Designing a minibinder against a cupin from Pleurocapsales

A phenylalanine on a loop lay at the heart of this site on a cupin type-2 domain-containing protein from Pleurocapsales. Four residues of the starting 92-residue binder leaned on it, all from the second helix. Every structure and binding effect described here was predicted by computation, not measured.

Target sequence: MEIFKIPTLLDRLPLIDLNRIESEAAAEVRSSFINLGEFDRGTATLIKYAGETPWERHVDGDEFFYLLEGELRVTLLTEDMQEFVLTSGDTCIVPRNVWHRSKADSQVTLLALIASEHGAVSYAEDPRIAI

Starting binder: SEEERKKLIKKTIKTLKEFAKEFAESEEDLETIHAAFVWQGKFLLKRFKAQGNPAADKFEKLLLKVGNMLVKKYKDEIVKDINETVEWLKKQ

Predicted structure:
Amino acid sequence: MEIFKIPTLLDRLPLIDLNRIESEAAAEVRSSFINLGEFDRGTATLIKYAGETPWERHVDGDEFFYLLEGELRVTLLTEDMQEFVLTSGDTCIVPRNVWHRSKADSQVTLLALIASEHGAVSYAEDPRIAI
Amino acid sequence: SEEERKKLIKKTIKTLKEFAKEFAESEEDLETIHAAFVWQGKFLLKRFKAQGNPAADKFEKLLLKVGNMLVKKYKDEIVKDINETVEWLKKQ
């Protein structure tokens, strides 16, 4: 068992700006994802970023978000498109198998617990139509 | 503009080799490297298309394949797929 002191990690966590990646070095981008460990088949991750993620869904389990800092716009593609805004201190559960995408207009710090090792990614505007 | 095309290909090869190295050498951070590849990949794909980079279509296929793989099980296949894309680019 390893203990992580999140306030200490926040001091050293670099920002990934998805709108302005000036370095294409893989190691530099990876350094903004801190692996907090595995639980069951899933992972716990701390990340600081700005910009928009791709569409993702997790097949085998749900995802827990805890927003430590900033404002995060989360989009879920159910039958109707649903948008939620998280602010500092907010949490939510992203259901398994639901396409979701997140957008941070300024930097956010997110604790994400993904209870799944299997997922899907899409770079399309609507991931439900493209096969 | 053939010299510009060759420069874009060379830079793309360098970037892909760095990702292949990250995947191949990692034992404890595979999920993190995979997530970083997927997220950085969205930006790179957008940039490649804006540049008219000849790698754009091939890179998009690589991203979709790798992004949908179970990384803990298929690390060696991911490294192989990235390296095959590098070899394809060398012939362009």

The first design put lysine in place of Val38 and glutamate in place of Asn68. On the binder's second and third helices respectively, these had held target Val121 and its neighbours through packing and backbone hydrogen bonds. Predicted binding was far weaker than for the start, and no reliable pose emerged. Charges may suit this largely nonpolar stretch poorly.

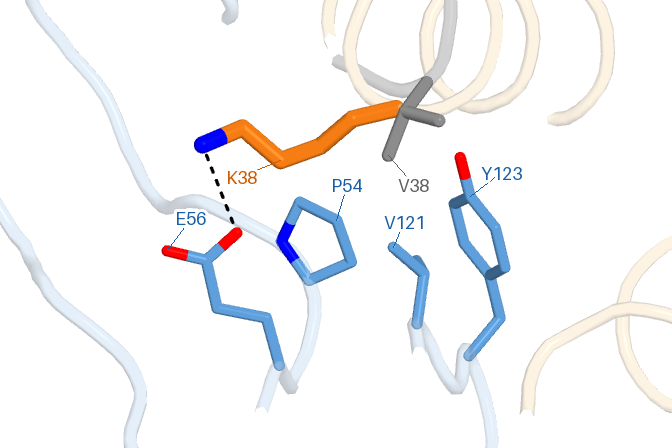
Lysine in place of Val38 near target Val121 and Tyr123, with the old side chain gray, the new one orange and the target blue. Throughout, dashed lines are the polar contacts of just the one model drawn; the text follows the consensus of the predictions, so the two can differ.

Next came two second-helix changes: phenylalanine in place of Glu31, which lay against target Thr43, and tyrosine in place of Phe43, which touched target Asn19 and Ile21. The design far outperformed the start in silico and became the running best. Phe31 still met target Thr43, while Tyr43 packed on target Leu18 and Ile21 and hydrogen-bonded to the backbone of Glu52. Better nonpolar cover and the added bond could both have helped.

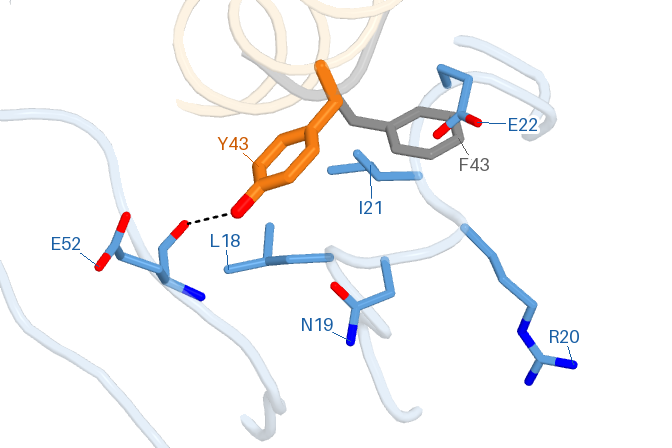
Tyrosine in place of Phe43, with target Leu18, Ile21 and Glu52.

The third design had tyrosine in place of Phe19, a first-helix residue resting on target Ala26, and arginine in place of Lys49, which had no lasting target contact. Predicted binding was about the same, and neither change was kept. Tyr19 preserved the ring's contact and Arg49 found no steady partner.

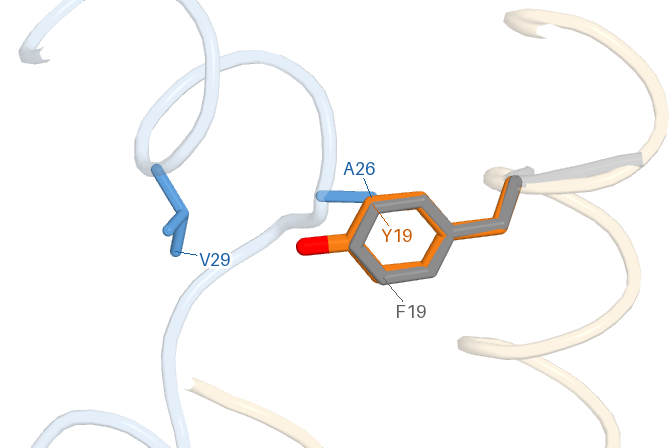
Tyrosine in place of Phe19, beside target Ala26 and Val29.

Arginine in place of Glu22, the first helix's salt-bridge partner for target Arg30, was paired with serine in place of Phe31, the ring on target Thr43. The pair was predicted to diminish binding sharply, leaving no dependable pose. Repulsion between arginines and loss of the ring were both plausible causes.

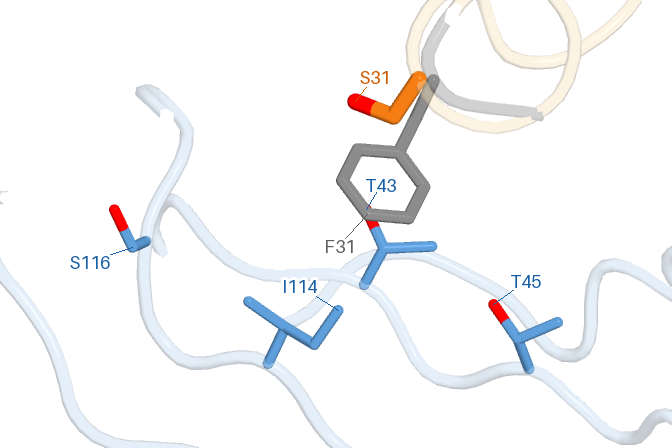
Serine in place of Phe31, overlaid on the earlier pose near target Thr43, Thr45 and Ile114.

The fifth design combined methionine in place of Val38, lysine in place of Leu64 and tyrosine in place of Gly67. The valine had packed on target Pro54 and Val121 and the leucine on Tyr123, while the glycine grazed target Gly119 to Val121. It badly underperformed the running best in silico and could not be placed with confidence. Bulkier side chains may have crowded this close approach.

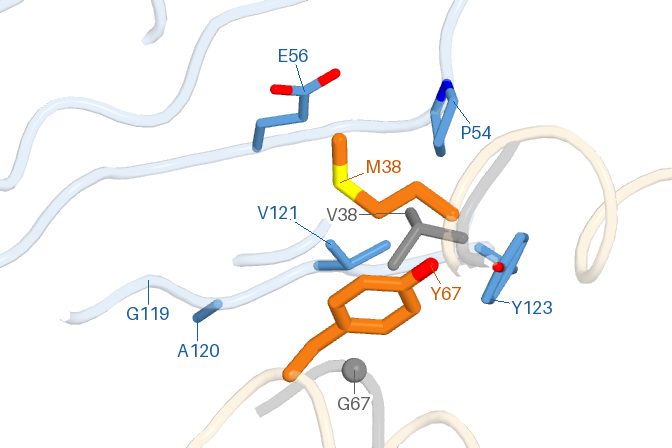
Methionine in place of Val38 and tyrosine in place of Gly67, with target Pro54, Val121 and Tyr123.

Proline in place of Ile33, which touched target Arg30 from early in the second helix, came with lysine in place of Arg47, which formed a salt bridge with target Glu22. Predicted binding was much weaker, with no trustworthy pose. Lysine's shorter reach may have mattered, but the two changes could not be separated.

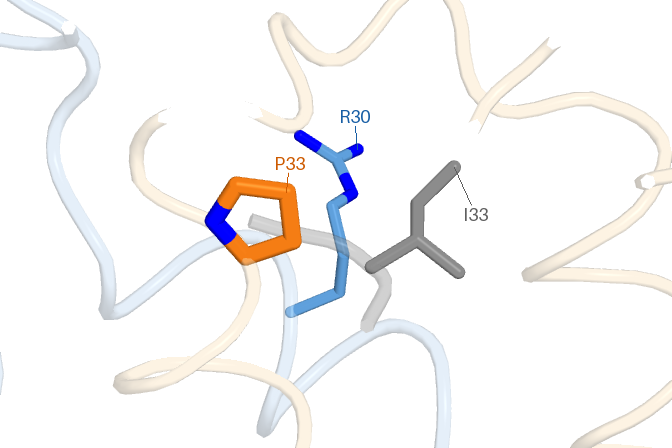
Proline in place of Ile33, overlaid on the earlier pose beside target Arg30.

The seventh design used isoleucine in place of Phe19 and arginine in place of Leu44, residues that had packed on target Ala26 and Glu22 respectively. It underperformed in silico. Ile19 only brushed target Glu24, Arg44 made glancing contacts, and the binder's Glu18 lost its hydrogen bond to the target's Ala26 backbone. Looser packing along this edge probably outweighed the few contacts gained.

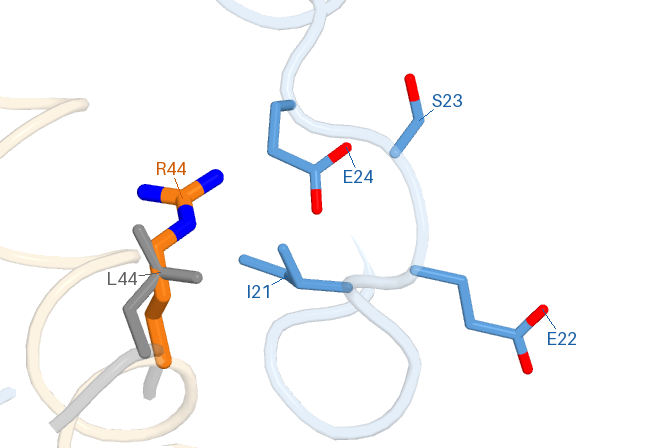
Arginine in place of Leu44, near target Ile21, Glu22, Ser23 and Glu24.

Tyrosine in place of Glu18 and lysine in place of Gln40 followed. Both old side chains had hydrogen-bonded to target backbone, the glutamate at Ala26 and the glutamine at Ile21 and Glu24. Predicted binding was weaker. Tyr18 packed on target Ala26, Ala27 and Arg30, but of those bonds only the one to Ile21 survived. Extra packing apparently could not replace well-matched polar contacts.

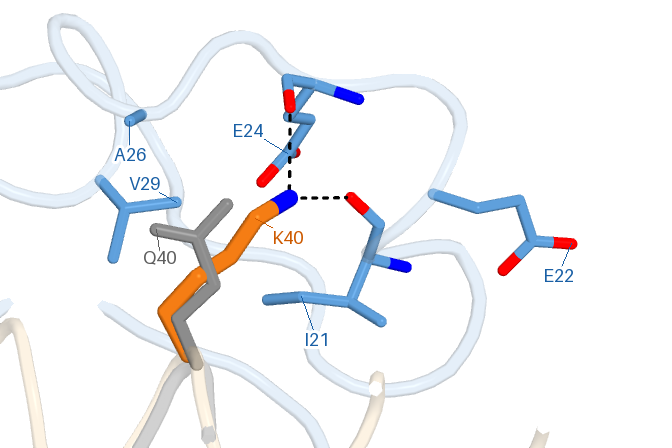
Lysine in place of Gln40, with target Ile21, Glu24 and Val29.

The ninth design had leucine in place of Glu28, a loop residue bonded through its backbone to target Asn35, and glutamate in place of Tyr43, which bridged target Leu18, Ile21 and Glu52. These changes were predicted to diminish binding greatly. Leu28 kept the backbone bond, whereas Glu43 touched target Asn19 and Ile21 but lost Leu18 and Glu52. An acid among nonpolar and acidic neighbours was the likelier cause.

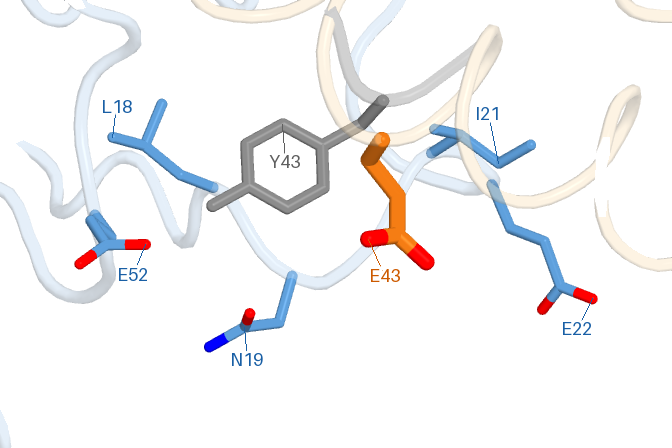
Glutamate in place of Tyr43, with target Leu18, Asn19, Ile21 and Glu52.

Lysine in place of Glu22, tyrosine in place of Phe31 and aspartate in place of Glu60 were then tried together. The old residues had, in order, paired with target Arg30, packed on Thr43 and skimmed Tyr123. The design fell far short in silico and had no credible pose. A positive charge facing target Arg30 was again a suspect, though position 31 had again changed too.

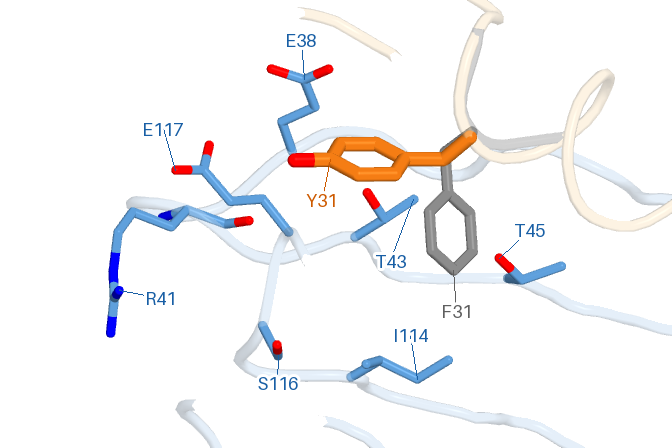
Tyrosine in place of Phe31, overlaid on the earlier pose near target Thr43, Thr45 and Ile114.

The eleventh design carried leucine in place of Tyr43, the link to target Leu18, Ile21 and Glu52, and phenylalanine in place of Leu70, a loop residue on target Glu117 and His118. Predicted binding was far weaker. Phe70 kept both contacts, but Leu43 reached only target Leu18, and the binder's Gln40 no longer packed on target Ile21. Hydrophobicity alone seemed insufficient at position 43.

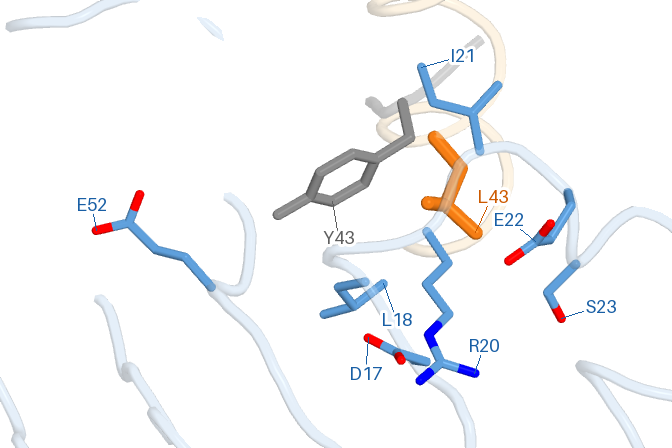
Leucine in place of Tyr43, with target Leu18, Ile21 and Glu52.

Next were lysine in place of Glu18, glycine in place of Tyr43 and alanine in place of Asn68. The originals had hydrogen bonds to target Ala26, to Glu52, and to His118 and Val121, respectively. The design underperformed heavily in silico, with its pose left uncertain. Disturbing three separate anchors was probably too much, and glycine also tends to destabilize a helix.

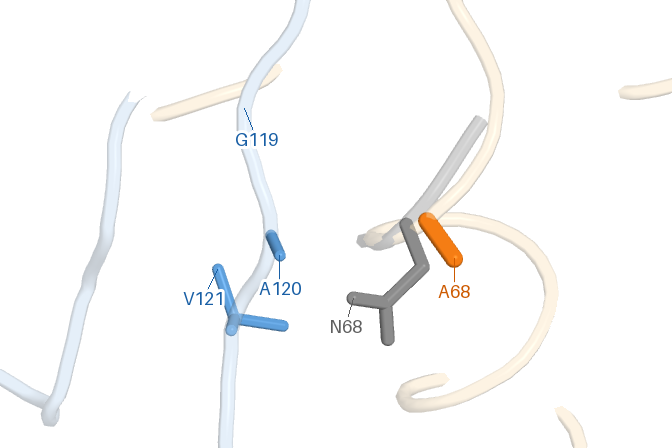
Alanine in place of Asn68, overlaid on the earlier pose by target Gly119, Ala120 and Val121.

The thirteenth design put alanine in place of Phe31, on target Thr43, and tryptophan in place of Glu60, at the fringe of target Tyr123. Predicted binding was much weaker and no convincing pose appeared. Alanine would leave the target's strand surface uncovered, although the bulky tryptophan may also have interfered.

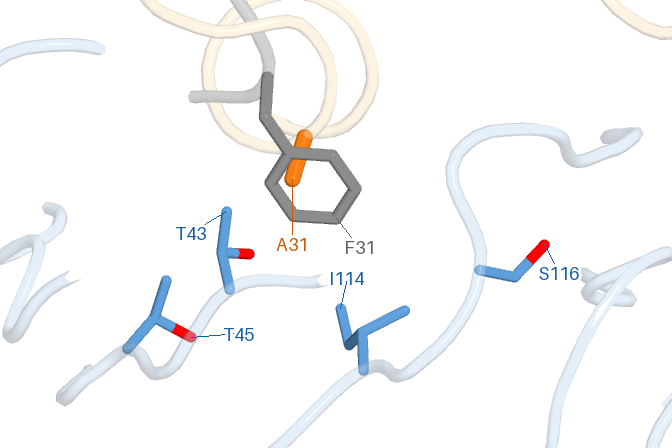
Alanine in place of Phe31, with target Thr43, Thr45, Ile114 and Ser116.

Tyrosine in place of Phe19, on target Ala26, returned alongside leucine in place of Glu22, the partner of target Arg30. The pair was predicted to boost binding, and this design became the running best. Both new side chains packed on target Ala26. Since Tyr19 had made little difference earlier, leucine was the likelier contributor, suggesting that nonpolar contact with this target helix was worth more than the salt bridge.

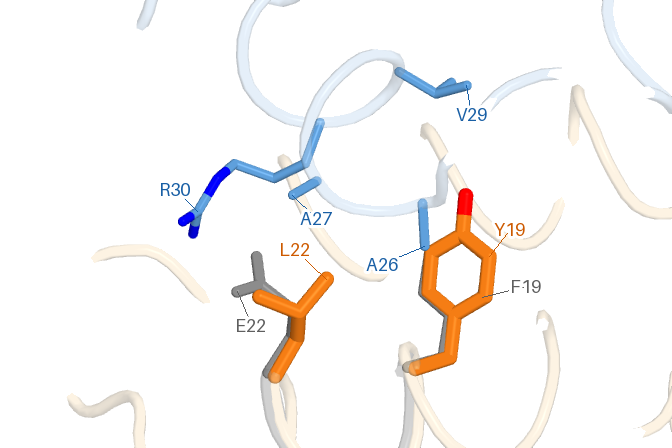
Leucine in place of Glu22 and tyrosine in place of Phe19, with target Ala26, Ala27 and Arg30.

The fifteenth design had valine in place of Ser26, a loop residue without a steady target contact, and glutamine in place of Ala35, which sat on target Phe33. It matched the running best in silico and was not carried forward. Val26 just reached target Arg30 and Gln35 stayed on Phe33, while small gains and losses elsewhere seemed to cancel.

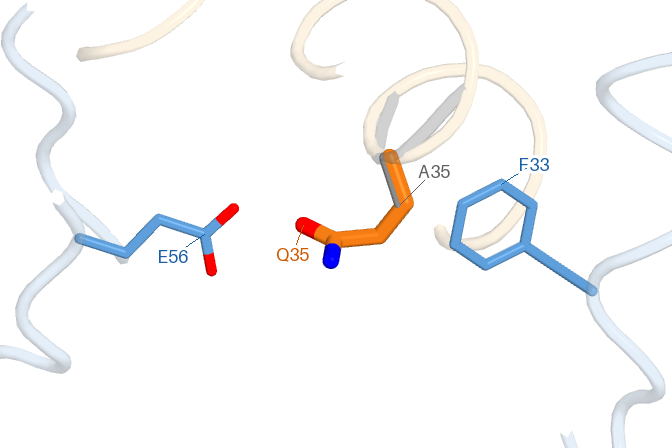
Glutamine in place of Ala35, with target Phe33 and Glu56.

The sixteenth design combined proline in place of Ile33, glutamine in place of Ala35 and histidine in place of Lys42. The first two had touched target Arg30 and Phe33, while the lysine had bonded to target Glu52 and Thr53 and packed on Pro54 and Tyr123. Predicted binding was stronger, and all three were kept. Pro33 and Gln35 retained their partners, His42 kept only the packing, and the binder's Ser26 and Asp29 gained hydrogen bonds to target Arg30. Proline, often tolerated near a helix's start, may have steadied the preceding loop, though no change was isolated. Its poor showing earlier may have reflected Lys47 or the different surrounding sequence.

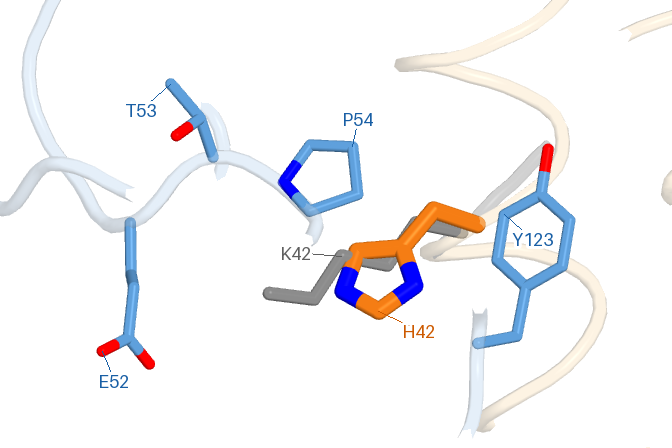
Histidine in place of Lys42, with target Glu52, Thr53, Pro54 and Tyr123.

This design was the overall best, with a confidently modelled interface and far stronger predicted binding than the start.

Final binder: SEEERKKLIKKTIKTLKEYAKLFAESEEDLFTPHQAFVWQGHYLLKRFKAQGNPAADKFEKLLLKVGNMLVKKYKDEIVKDINETVEWLKKQ

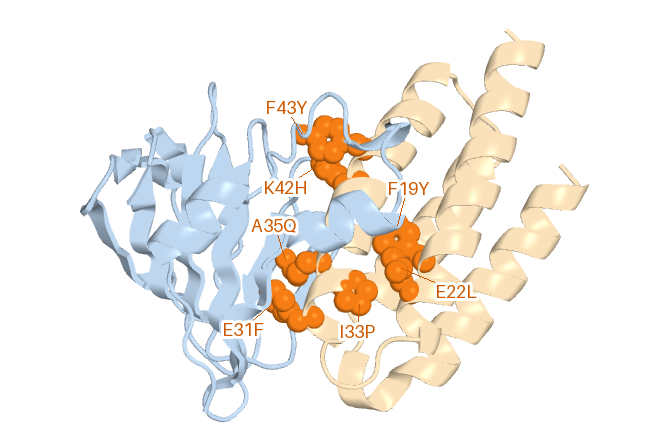
The whole final complex, with the target pale blue, the binder pale orange and side chains that differ from the start as orange spheres.

The predictions favored an aromatic core on the binder's second helix. Trp39, never varied, lay among target Leu18, Phe33, Ile47 and Tyr49 and hydrogen-bonded to Glu56. The best designs had tyrosine at binder position 43, supplying both a ring and a hydroxyl, and phenylalanine at 31, which ended up covering target Thr43, Thr45 and Ile114. On the first helix, an aromatic at 19 and leucine at 22 suited target Ala26. Binder Glu18, Gln40 and Asn68 supplied hydrogen bonds to target backbone, and Arg47 paired with target Glu22.

The predictions disfavored designs with a positive charge at binder position 22, a nonaromatic residue at 43, replacement of Phe31, or added bulk or charge at 38, 64, 67 and 68. Because every change came with others, these preferences remain inferences.